# Reading a minibinder's interface with a PKD domain-containing protein

The target is a PKD domain-containing protein, or possibly one domain of it: MADVHCRADGPDTKDPGCDALECPATASNSETGTPVIWKEAPKAITNPGWTDWIPVSGPTCLYDAQPENVLANIAARILTDFQQLPVNPGTLEAQPFPHTLKGGPTNFYTTTAEQGFDITILGQAVHITATPANYTYTFGDGTALGPTPVAGYSIPETDWLNNETRTSHTYTETGNYQATLTTSFTGTYSVNNGPPLPINGTLHITTPAKTIHVWKTERALVADTCQENPNSWGCPGAKTD

The starting design is a 74-residue minibinder: MRDYEFEEVEFEDLDDLFSPGENVIIEVIQDEEVLLIIYVIDGKPTVELRSDLPEEGAEEFVREILRYYAEHRR

Co-folded model of the target and the binder:
């Protein structure tokens, strides 16, 4: 809630910082803003009194004739605006790629980071922060891993097919599979450099699919083949080494 | 039985995986299609790759196959 009377120290006492704060007109608002103090109260309290409303920041500017109405209207639509942001879900990575073995683990992983966005909602400057929360890998064979907070990690340079990770997958049949990653994000928003407020809901983004080619190995001992035809190319006796 | 043309492809650093006297043929297969064939003759691998497939990822996959085979020999 925004207190347009700027009362931080008592119900009849204006915060002197509100008198010092200038709220000039912006490109989105032709009129000057109102200095307000942002306050919070526990959700469980139906009719909060003065002592239930705790200031959460110093004075900030708000550009509306009825500041409580604009904040309520932003809160009502913020999930929709969040879900339309061009958030990067990370890249689906696999080791080995694009070829792997039936029966050997394939290490799937991604790298993500917190991302910030600046947009205008109802004439107010809104900063949104998207934070990666969970990952769901689908492997194209009808199986999936997640939701999990574990993004995985790259295995440097050795024995991928001999090493399981928290995000590895072992294909049980040969074939060509479409693997994807869905990253879920939680969000916060701040209005006109006010305090961060939670967004009620999540954003899910699925990467483009990558094709995983799953092969099997079949082997024969050359000694059996060379006993049948010792002059075959590649037999030990044929090369006289 | 095979309709594909194969080309011998050189991969560095494969000679260390086997001992002299080891002989094996390893075919890498999906539904009658062969991606590559590894011939290990007297401990020396030669790799034949299907000529109509891109080489992307093939060298690392051959190394991973050979390490996997070495771990799961028999």
């Amino acid at each position: 809630m925004a207190d347009v009377h700027c009362r931080a120290d008592g119900p009849d006492t204006k915060d002197p910082g509100c008198d010092a704060l200038e709220c000039p007109a912006t490109a989105s608002n032709s009129e000057t803003g109102t200095p307000v103090i942002w306050k919070e109260a526990p959700k469980a309290i139906t009719n909060p009194g003065w002592t239930d409303w705790i200031p959460v920041s110093g004075p900030t500017c708000l550009y509306d004739a009825q500041p409580e109405n604009v904040l309520a209207n932003i809160a009502a639509r913020i999930l929709t605006d969040f879900q339309q942001l061009p958030v990067n879900p990370g890249t689906l990575e696999a080791q080995p790629f694009p070829h792997t073995l039936k029966g050997g683990p394939t290490n799937f992983y991604t790298t993500t980071a917190e991302q910030g966005f600046d947009i205008t909602i109802l004439g107010q400057a809104v900063h949104i922060t998207a934070t990666p929360a969970n990952y769901t890998y689908t492997f194209g064979d009808g199986t999936a891993l997640g939701p999990t907070p574990v993004a995985g990690y790259s295995i440097p340079e050795t024995d991928w097919l001999n090493n399981e990770t928290r995000t590895s997958h072992t294909y049980t049949e040969t074939g060509n599979y479409q693997a994807t990653l869905t990253t879920s994000f939680t969000g916060t928003y701040s209005v006109n450099n006010g305090p961060p407020l939670p967004i009620n809901g999540t954003l899910h983004i699925t990467t483009p699919a990558k094709t995983i080619h799953v092969w099997k190995t079949e082997r024969a001992l050359v000694a059996d083949t060379c006993q049948e035809n010792p002059n075959s190319w590649g037999c030990p006796g044929a090369k006289t080494d | 039985m095979r309709d594909y043309e194969f080309e011998e492809v050189e991969f560095e650093d494969l000679d260390d995986l086997f001992s002299p006297g080891e002989n094996v043929i390893i075919e890498v297969i999906q539904d009658e299609e062969v991606l590559l064939i590894i011939y290990v003759i007297d401990g020396k691998p030669t790799v034949e790759l299907r000529s109509d497939l891109p080489e992307e990822g093939a060298e690392e996959f051959v190394r991973e196959i050979l390490r996997y085979y070495a771990e799961h020999r028999r």

The binder's second strand runs along a target strand, pairing with the backbone of K216, E218 and A220. Beside it, binder side chains cover a patch formed by target H99, L101 and W215, and the binder's helix reaches the target's E157 to N162 segment. Residues numbered up to 74 in this text belong to the binder, and all higher numbers to the target.

Every structure and binding outcome here comes from computation, not measurement. Each candidate is made from the best design so far, called the reference, and compared with it.

## The ends of the paired strand and the helix

The first candidate carries Q30→S. At the end of the binder's paired strand, Q30 hydrogen-bonds to target N176 and the backbone of G175 and V214, while resting against G175 and W215. Predicted affinity is about the same, so the reference stays. Serine keeps only the W215 contact, which suggests that glutamine's hydrogen bonds add little net benefit.

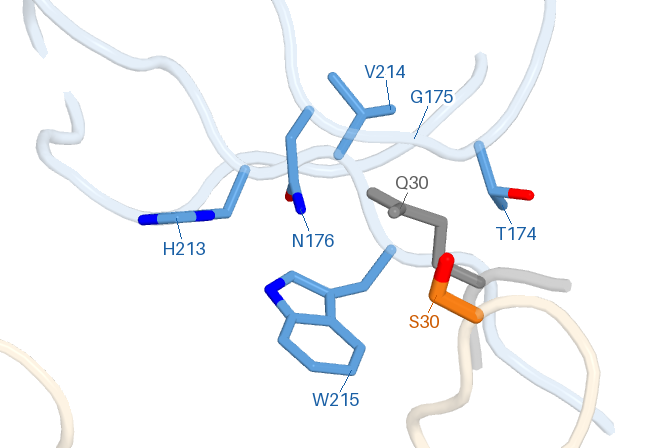
Q30→S near target G175, N176, V214 and W215, with the old side chain in gray, the new one in orange and target residues in blue. Dashes in these pictures mark polar contacts in a single prediction; the text goes by what most predictions agree on, which may be fewer bonds.

On the helix, Y68→W comes together with E71→R. Y68 lies against target L101, G104 and L161, and E71 against N162. The pair makes no appreciable difference to predicted affinity and is not kept. Tryptophan retains the tyrosine's partners and adds G103, while arginine stays on N162 and forms a salt bridge with D159. Either aromatic ring seems to suit position 68.

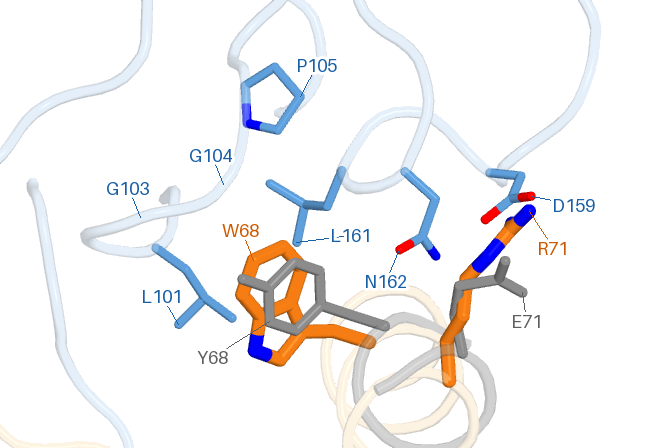
Y68→W and E71→R with target L101, G103, G104, D159, L161 and N162.

Next, Q30→Y is combined with V40→F and I41→H on the third strand. Q30 has its hydrogen bonds around target G175, V40 has no stable target contact, and I41 touches G234. Predicted affinity is lower. Y30 lies against T174, G175 and W215 without the hydrogen bonds, F40 stays off the target, and H41 meets C226, G234 and C235. The binder shifts, and its I26 loses target T217. Added bulk may be responsible, but no single mutation can be blamed.

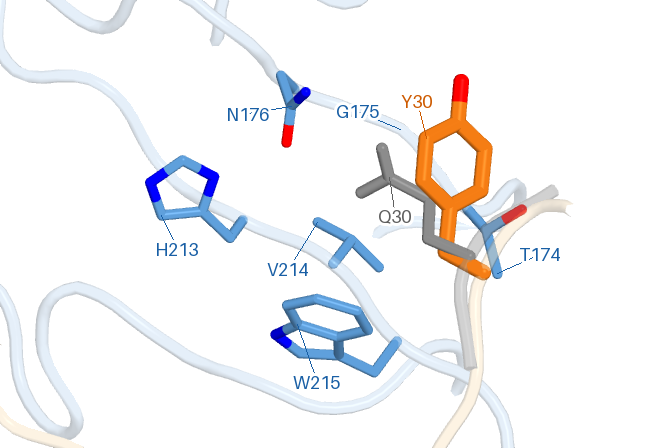
Q30→Y beside target T174, G175, N176 and W215.

## The middle of the paired strand

E27→P changes a residue that shares backbone hydrogen bonding with target E218 while placing a negative charge near it. This candidate has lower predicted affinity. Proline removes the like charge, touches E218 and still shows a backbone hydrogen bond to it. However, proline has no amide hydrogen and restricts the backbone, so it probably fits poorly within a paired strand.

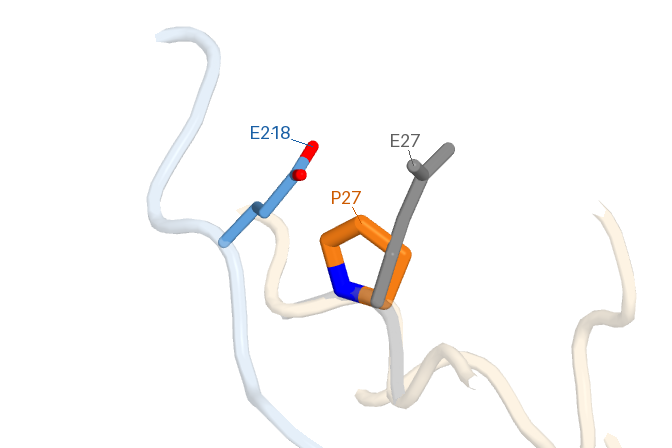
E27→P opposite target E218.

One position along, V28→L lengthens a side chain that sits against target W215. Predicted affinity is far lower. No reliable binding arrangement emerges, so there are no new contacts to interpret. Valine is compact, and its branching next to the backbone favors strands. Leucine may simply be the wrong shape for this space.

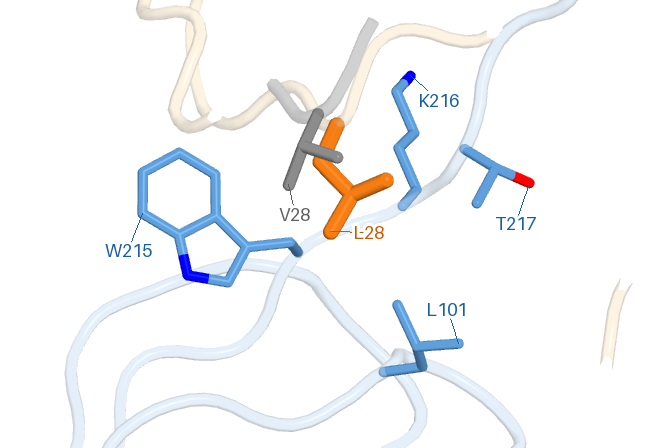
V28→L among target L101, W215, K216 and T217.

## The face of the helix

Two mutations come together in E64→A and I65→A. E64 lies along target D159, W160 and L161 and hydrogen-bonds to their backbone, with its charge close to that of D159. I65 touches L101. Predicted affinity is higher, and this candidate becomes the reference.

The alanines still reach the target, A64 at W160 and L161 and A65 at L101, and binder R63 and R67 gain salt bridges with E157. Removing an acid near D159 may relieve repulsion, and smaller side chains may let the helix settle more comfortably. The two mutations' contributions cannot be separated.

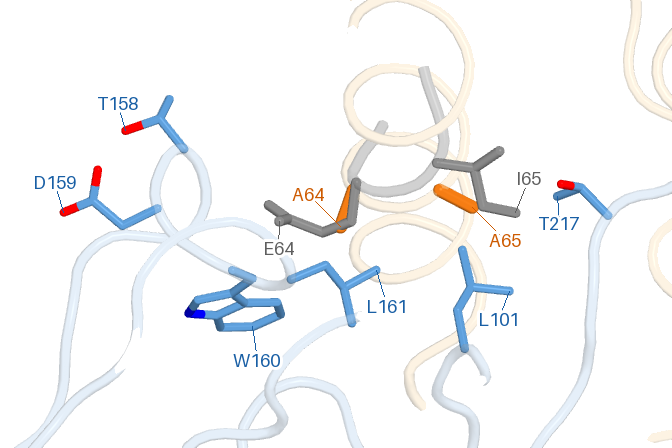
E64→A and I65→A with target L101, D159, W160 and L161.

Earlier in the helix, A58→L enlarges a residue with no consistent target contact. The result is higher predicted affinity, so L58 joins the reference. The leucine only grazes target H99, but binder L53 now meets W215 and I25 gains a backbone hydrogen bond with L221. The benefit may be indirect, with leucine adjusting how the binder packs and presents its surface.

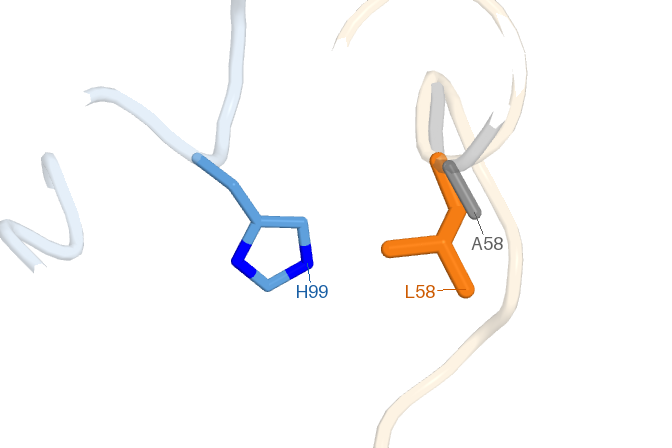
A58→L next to target H99.

## Along the paired strand and its surroundings

I25→Q is paired with Y69→F. I25 contacts target A220 and L221 and bonds to their backbone, while Y69 on the helix leans on R219. Predicted affinity holds roughly level, and the reference stays. Q25 keeps the bond to A220, loses L221 and touches W233, while F69 still meets R219. Neither the isoleucine nor the tyrosine's hydroxyl appears essential.

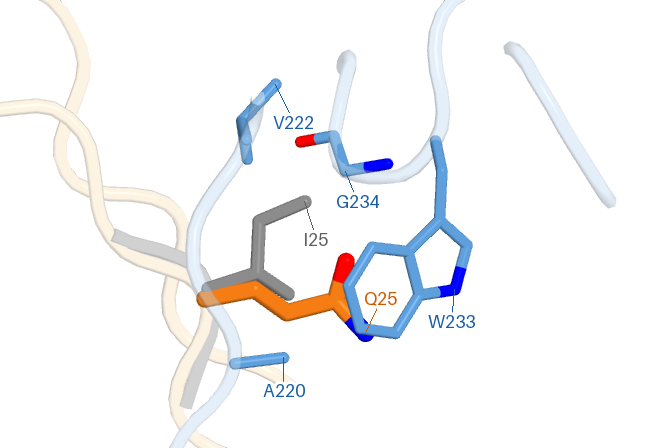
I25→Q near target A220, V222 and W233, with the old binder overlaid on the new pose.

Another candidate combines E27→M with A64→K. In the reference, E27 pairs with target E218 and touches A220, and A64 sits against W160 and L161. Predicted affinity comes out lower. Methionine keeps the backbone pairing, but lysine exchanges the alanine's contacts for a hydrogen bond to N162. The binder shifts, separating I25 from L221 and F61 from P96. Lysine may be too long for the alanine's place, though methionine could also contribute.

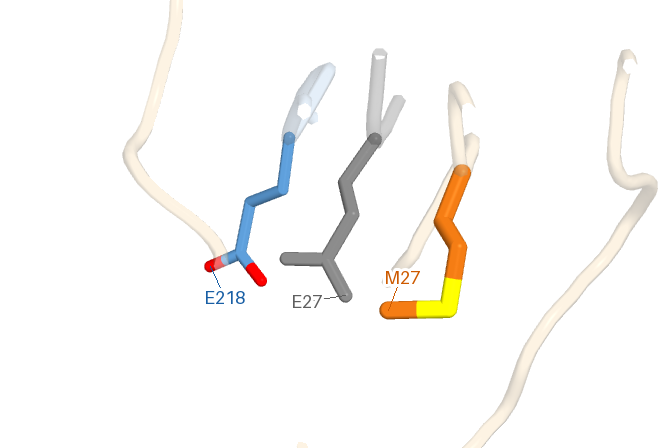
E27→M opposite target E218, with the old binder overlaid on the new pose.

I29→V trims a residue that bonds to the backbone of target K216 and lies against K216 and E218. Predicted affinity is essentially unchanged, and I29 stays. Valine makes the same contacts and also favors strands, so the extra carbon seems dispensable.

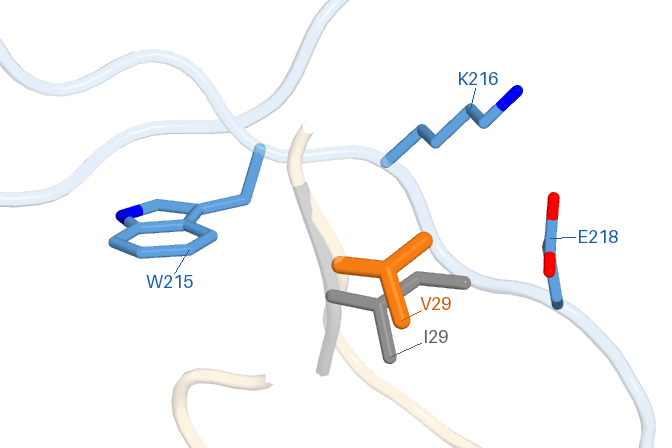
I29→V with target W215, K216 and E218.

V24→Y, L36→A and E48→Y alter the second, third and fourth strands together. V24 touches target R219, while L36 and E48 have no lasting target contact. With these mutations predicted affinity is higher, and all three enter the reference.

Y24 still lies against R219, and A36 and Y48 remain off the interface. Binder F61 gains target L161, while I25 loses L221 and E27 loses A220. These contacts do not readily explain the gain, which could arise within the binder's own fold.

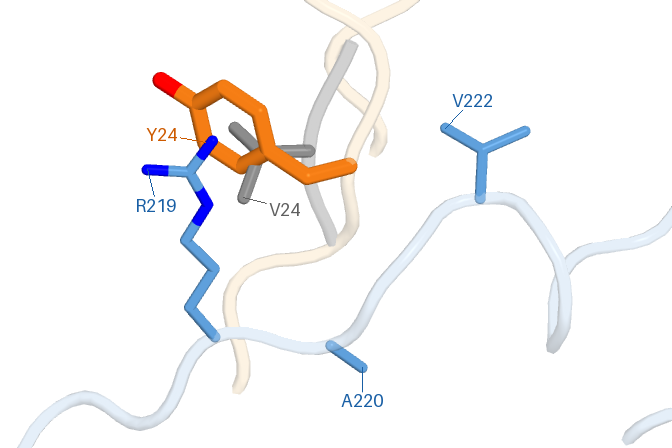
V24→Y near target R219, A220 and V222, with the old binder overlaid on the new pose.

E27→D shortens the acidic residue paired with target E218. There is little change in predicted affinity, and E27 is retained. Aspartate preserves both the charge and the backbone hydrogen bond, suggesting that the acid's length matters little here.

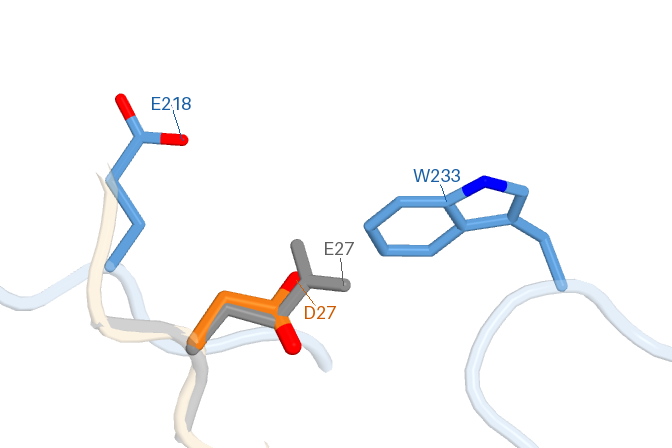
E27→D with target E218 and W233.

Y24→V returns the residue lying against target R219 to its starting identity. Predicted affinity remains comparable, so the reference keeps Y24. Valine also touches R219, and binder I25, Y39 and I41 pick up contacts around G234 and P236. The earlier gain therefore seems not to require tyrosine, pointing toward L36→A, E48→Y or both.

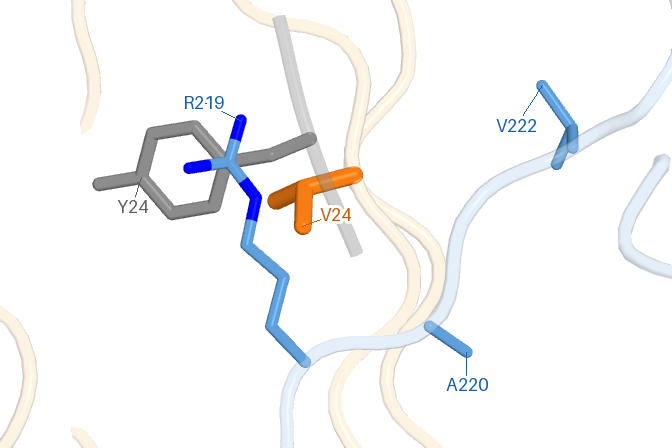
Y24→V beside target R219, A220 and V222.

At the start of the strand, N23→S shortens a side chain resting on target V222. The candidate roughly matches the reference in predicted affinity and is not carried forward. Serine only brushes V222, while binder I25 now meets it, I37 reaches G234, and Y39 bonds to the backbone of C235. Either the N23 contact is minor or these others compensate.

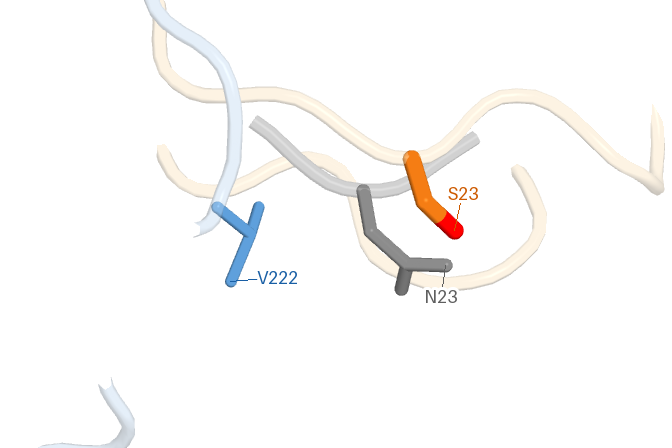
N23→S next to target V222.

## The helix and the third strand

I37→K comes with F61→V. I37 makes only glancing contact with target W233, while F61 sits among P96, H99, T100, L101, L161 and W215. Predicted affinity is far lower. K37 has no stable target contact, and V61 keeps just H99, T100 and L101. Binder Y68 also loses L101 and G103. Removing the ring probably leaves the central patch poorly filled, although the new charge at position 37 may share the blame.

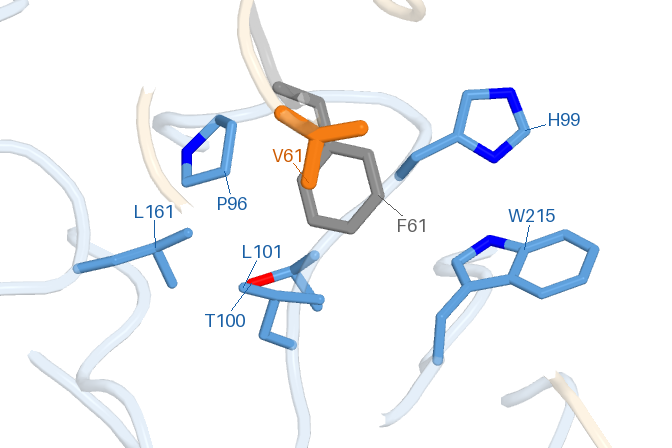
F61→V among target P96, H99, T100, L101, L161 and W215.

E27→N, L35→W and Y68→L are tried together. E27 pairs with target E218, and L35 touches H99 and W215. Y68 lies against L101, G103, G104 and L161 and hydrogen-bonds to the G103 backbone. The combination gives lower predicted affinity.

N27 keeps its backbone pairing, W35 retains W215 but not H99, and L68 touches only N162. Binder A65 loses L101 as well. Reduced coverage of that hydrophobic residue is a plausible cause, but none of the three mutations is tested alone.

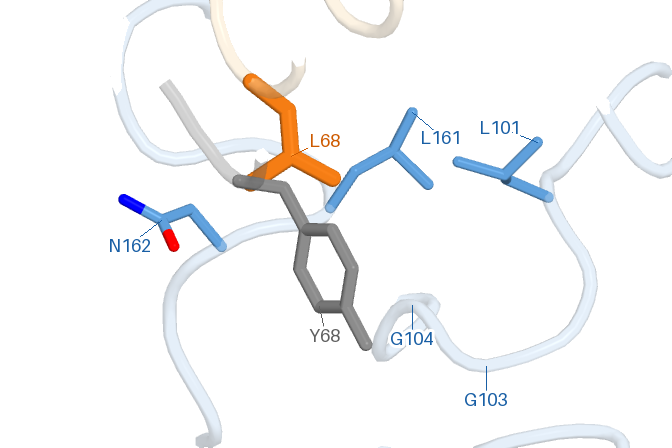
Y68→L with target L101, G103, G104, L161 and N162.

E33→Q and R67→K change a residue lying against target W215 and one that now only skims E157, T158 and N162. Predicted affinity barely moves, and the reference stands. Q33 keeps the W215 contact, while K67 has no persistent partner. Neither the charge at 33 nor the light contacts at 67 seem important.

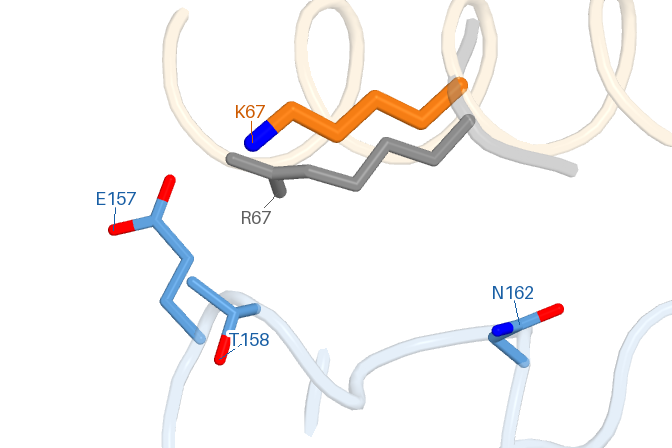
R67→K near target E157, T158 and N162.

## The whole interface

The best design carries V24→Y, L36→A, E48→Y, A58→L, E64→A and I65→A, and its predicted affinity is far higher than that of the start. Its interface is modelled with confidence.

Its sequence is: MRDYEFEEVEFEDLDDLFSPGENYIIEVIQDEEVLAIIYVIDGKPTVYLRSDLPEEGLEEFVRAALRYYAEHRR

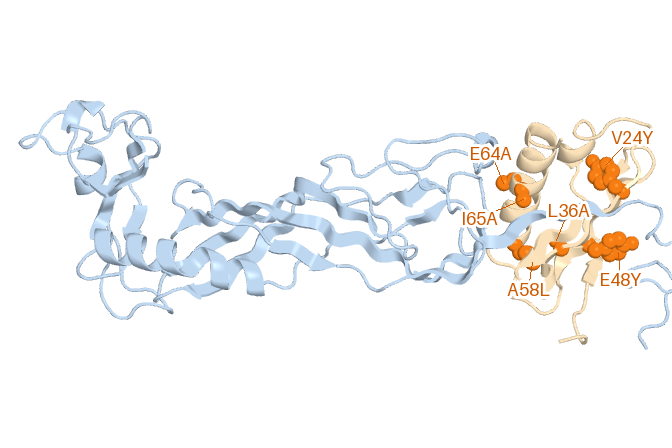
The final complex, with the target in pale blue, the binder in pale orange and side chains that differ from the start as orange spheres.

The predictions favor a binder strand whose positions 25, 27 and 29 pair with the backbone of target A220, E218 and K216. Several side chains along it can vary, with serine tolerated at 23 and 30, aspartate at 27 and valine at 29. Position 28, against W215, prefers valine to leucine, and proline is best avoided at 27.

On the helix, they favor aromatic rings with small residues between them. F61 covers the patch around target H99, L101 and W215, alongside binder L35, and tyrosine or tryptophan at 68 covers L101 and the nearby glycines. Alanines at 64 and 65 fit against W160, L161 and L101, with R63 pairing with E157. Leucine at 58 helps despite little direct contact, and positions 36 and 48 may matter from outside the interface. Combinations that shrink the rings at 61 or 68, put lysine at 64, or add rings at 30, 40 and 41 all have lower predicted affinity and are the ones to avoid.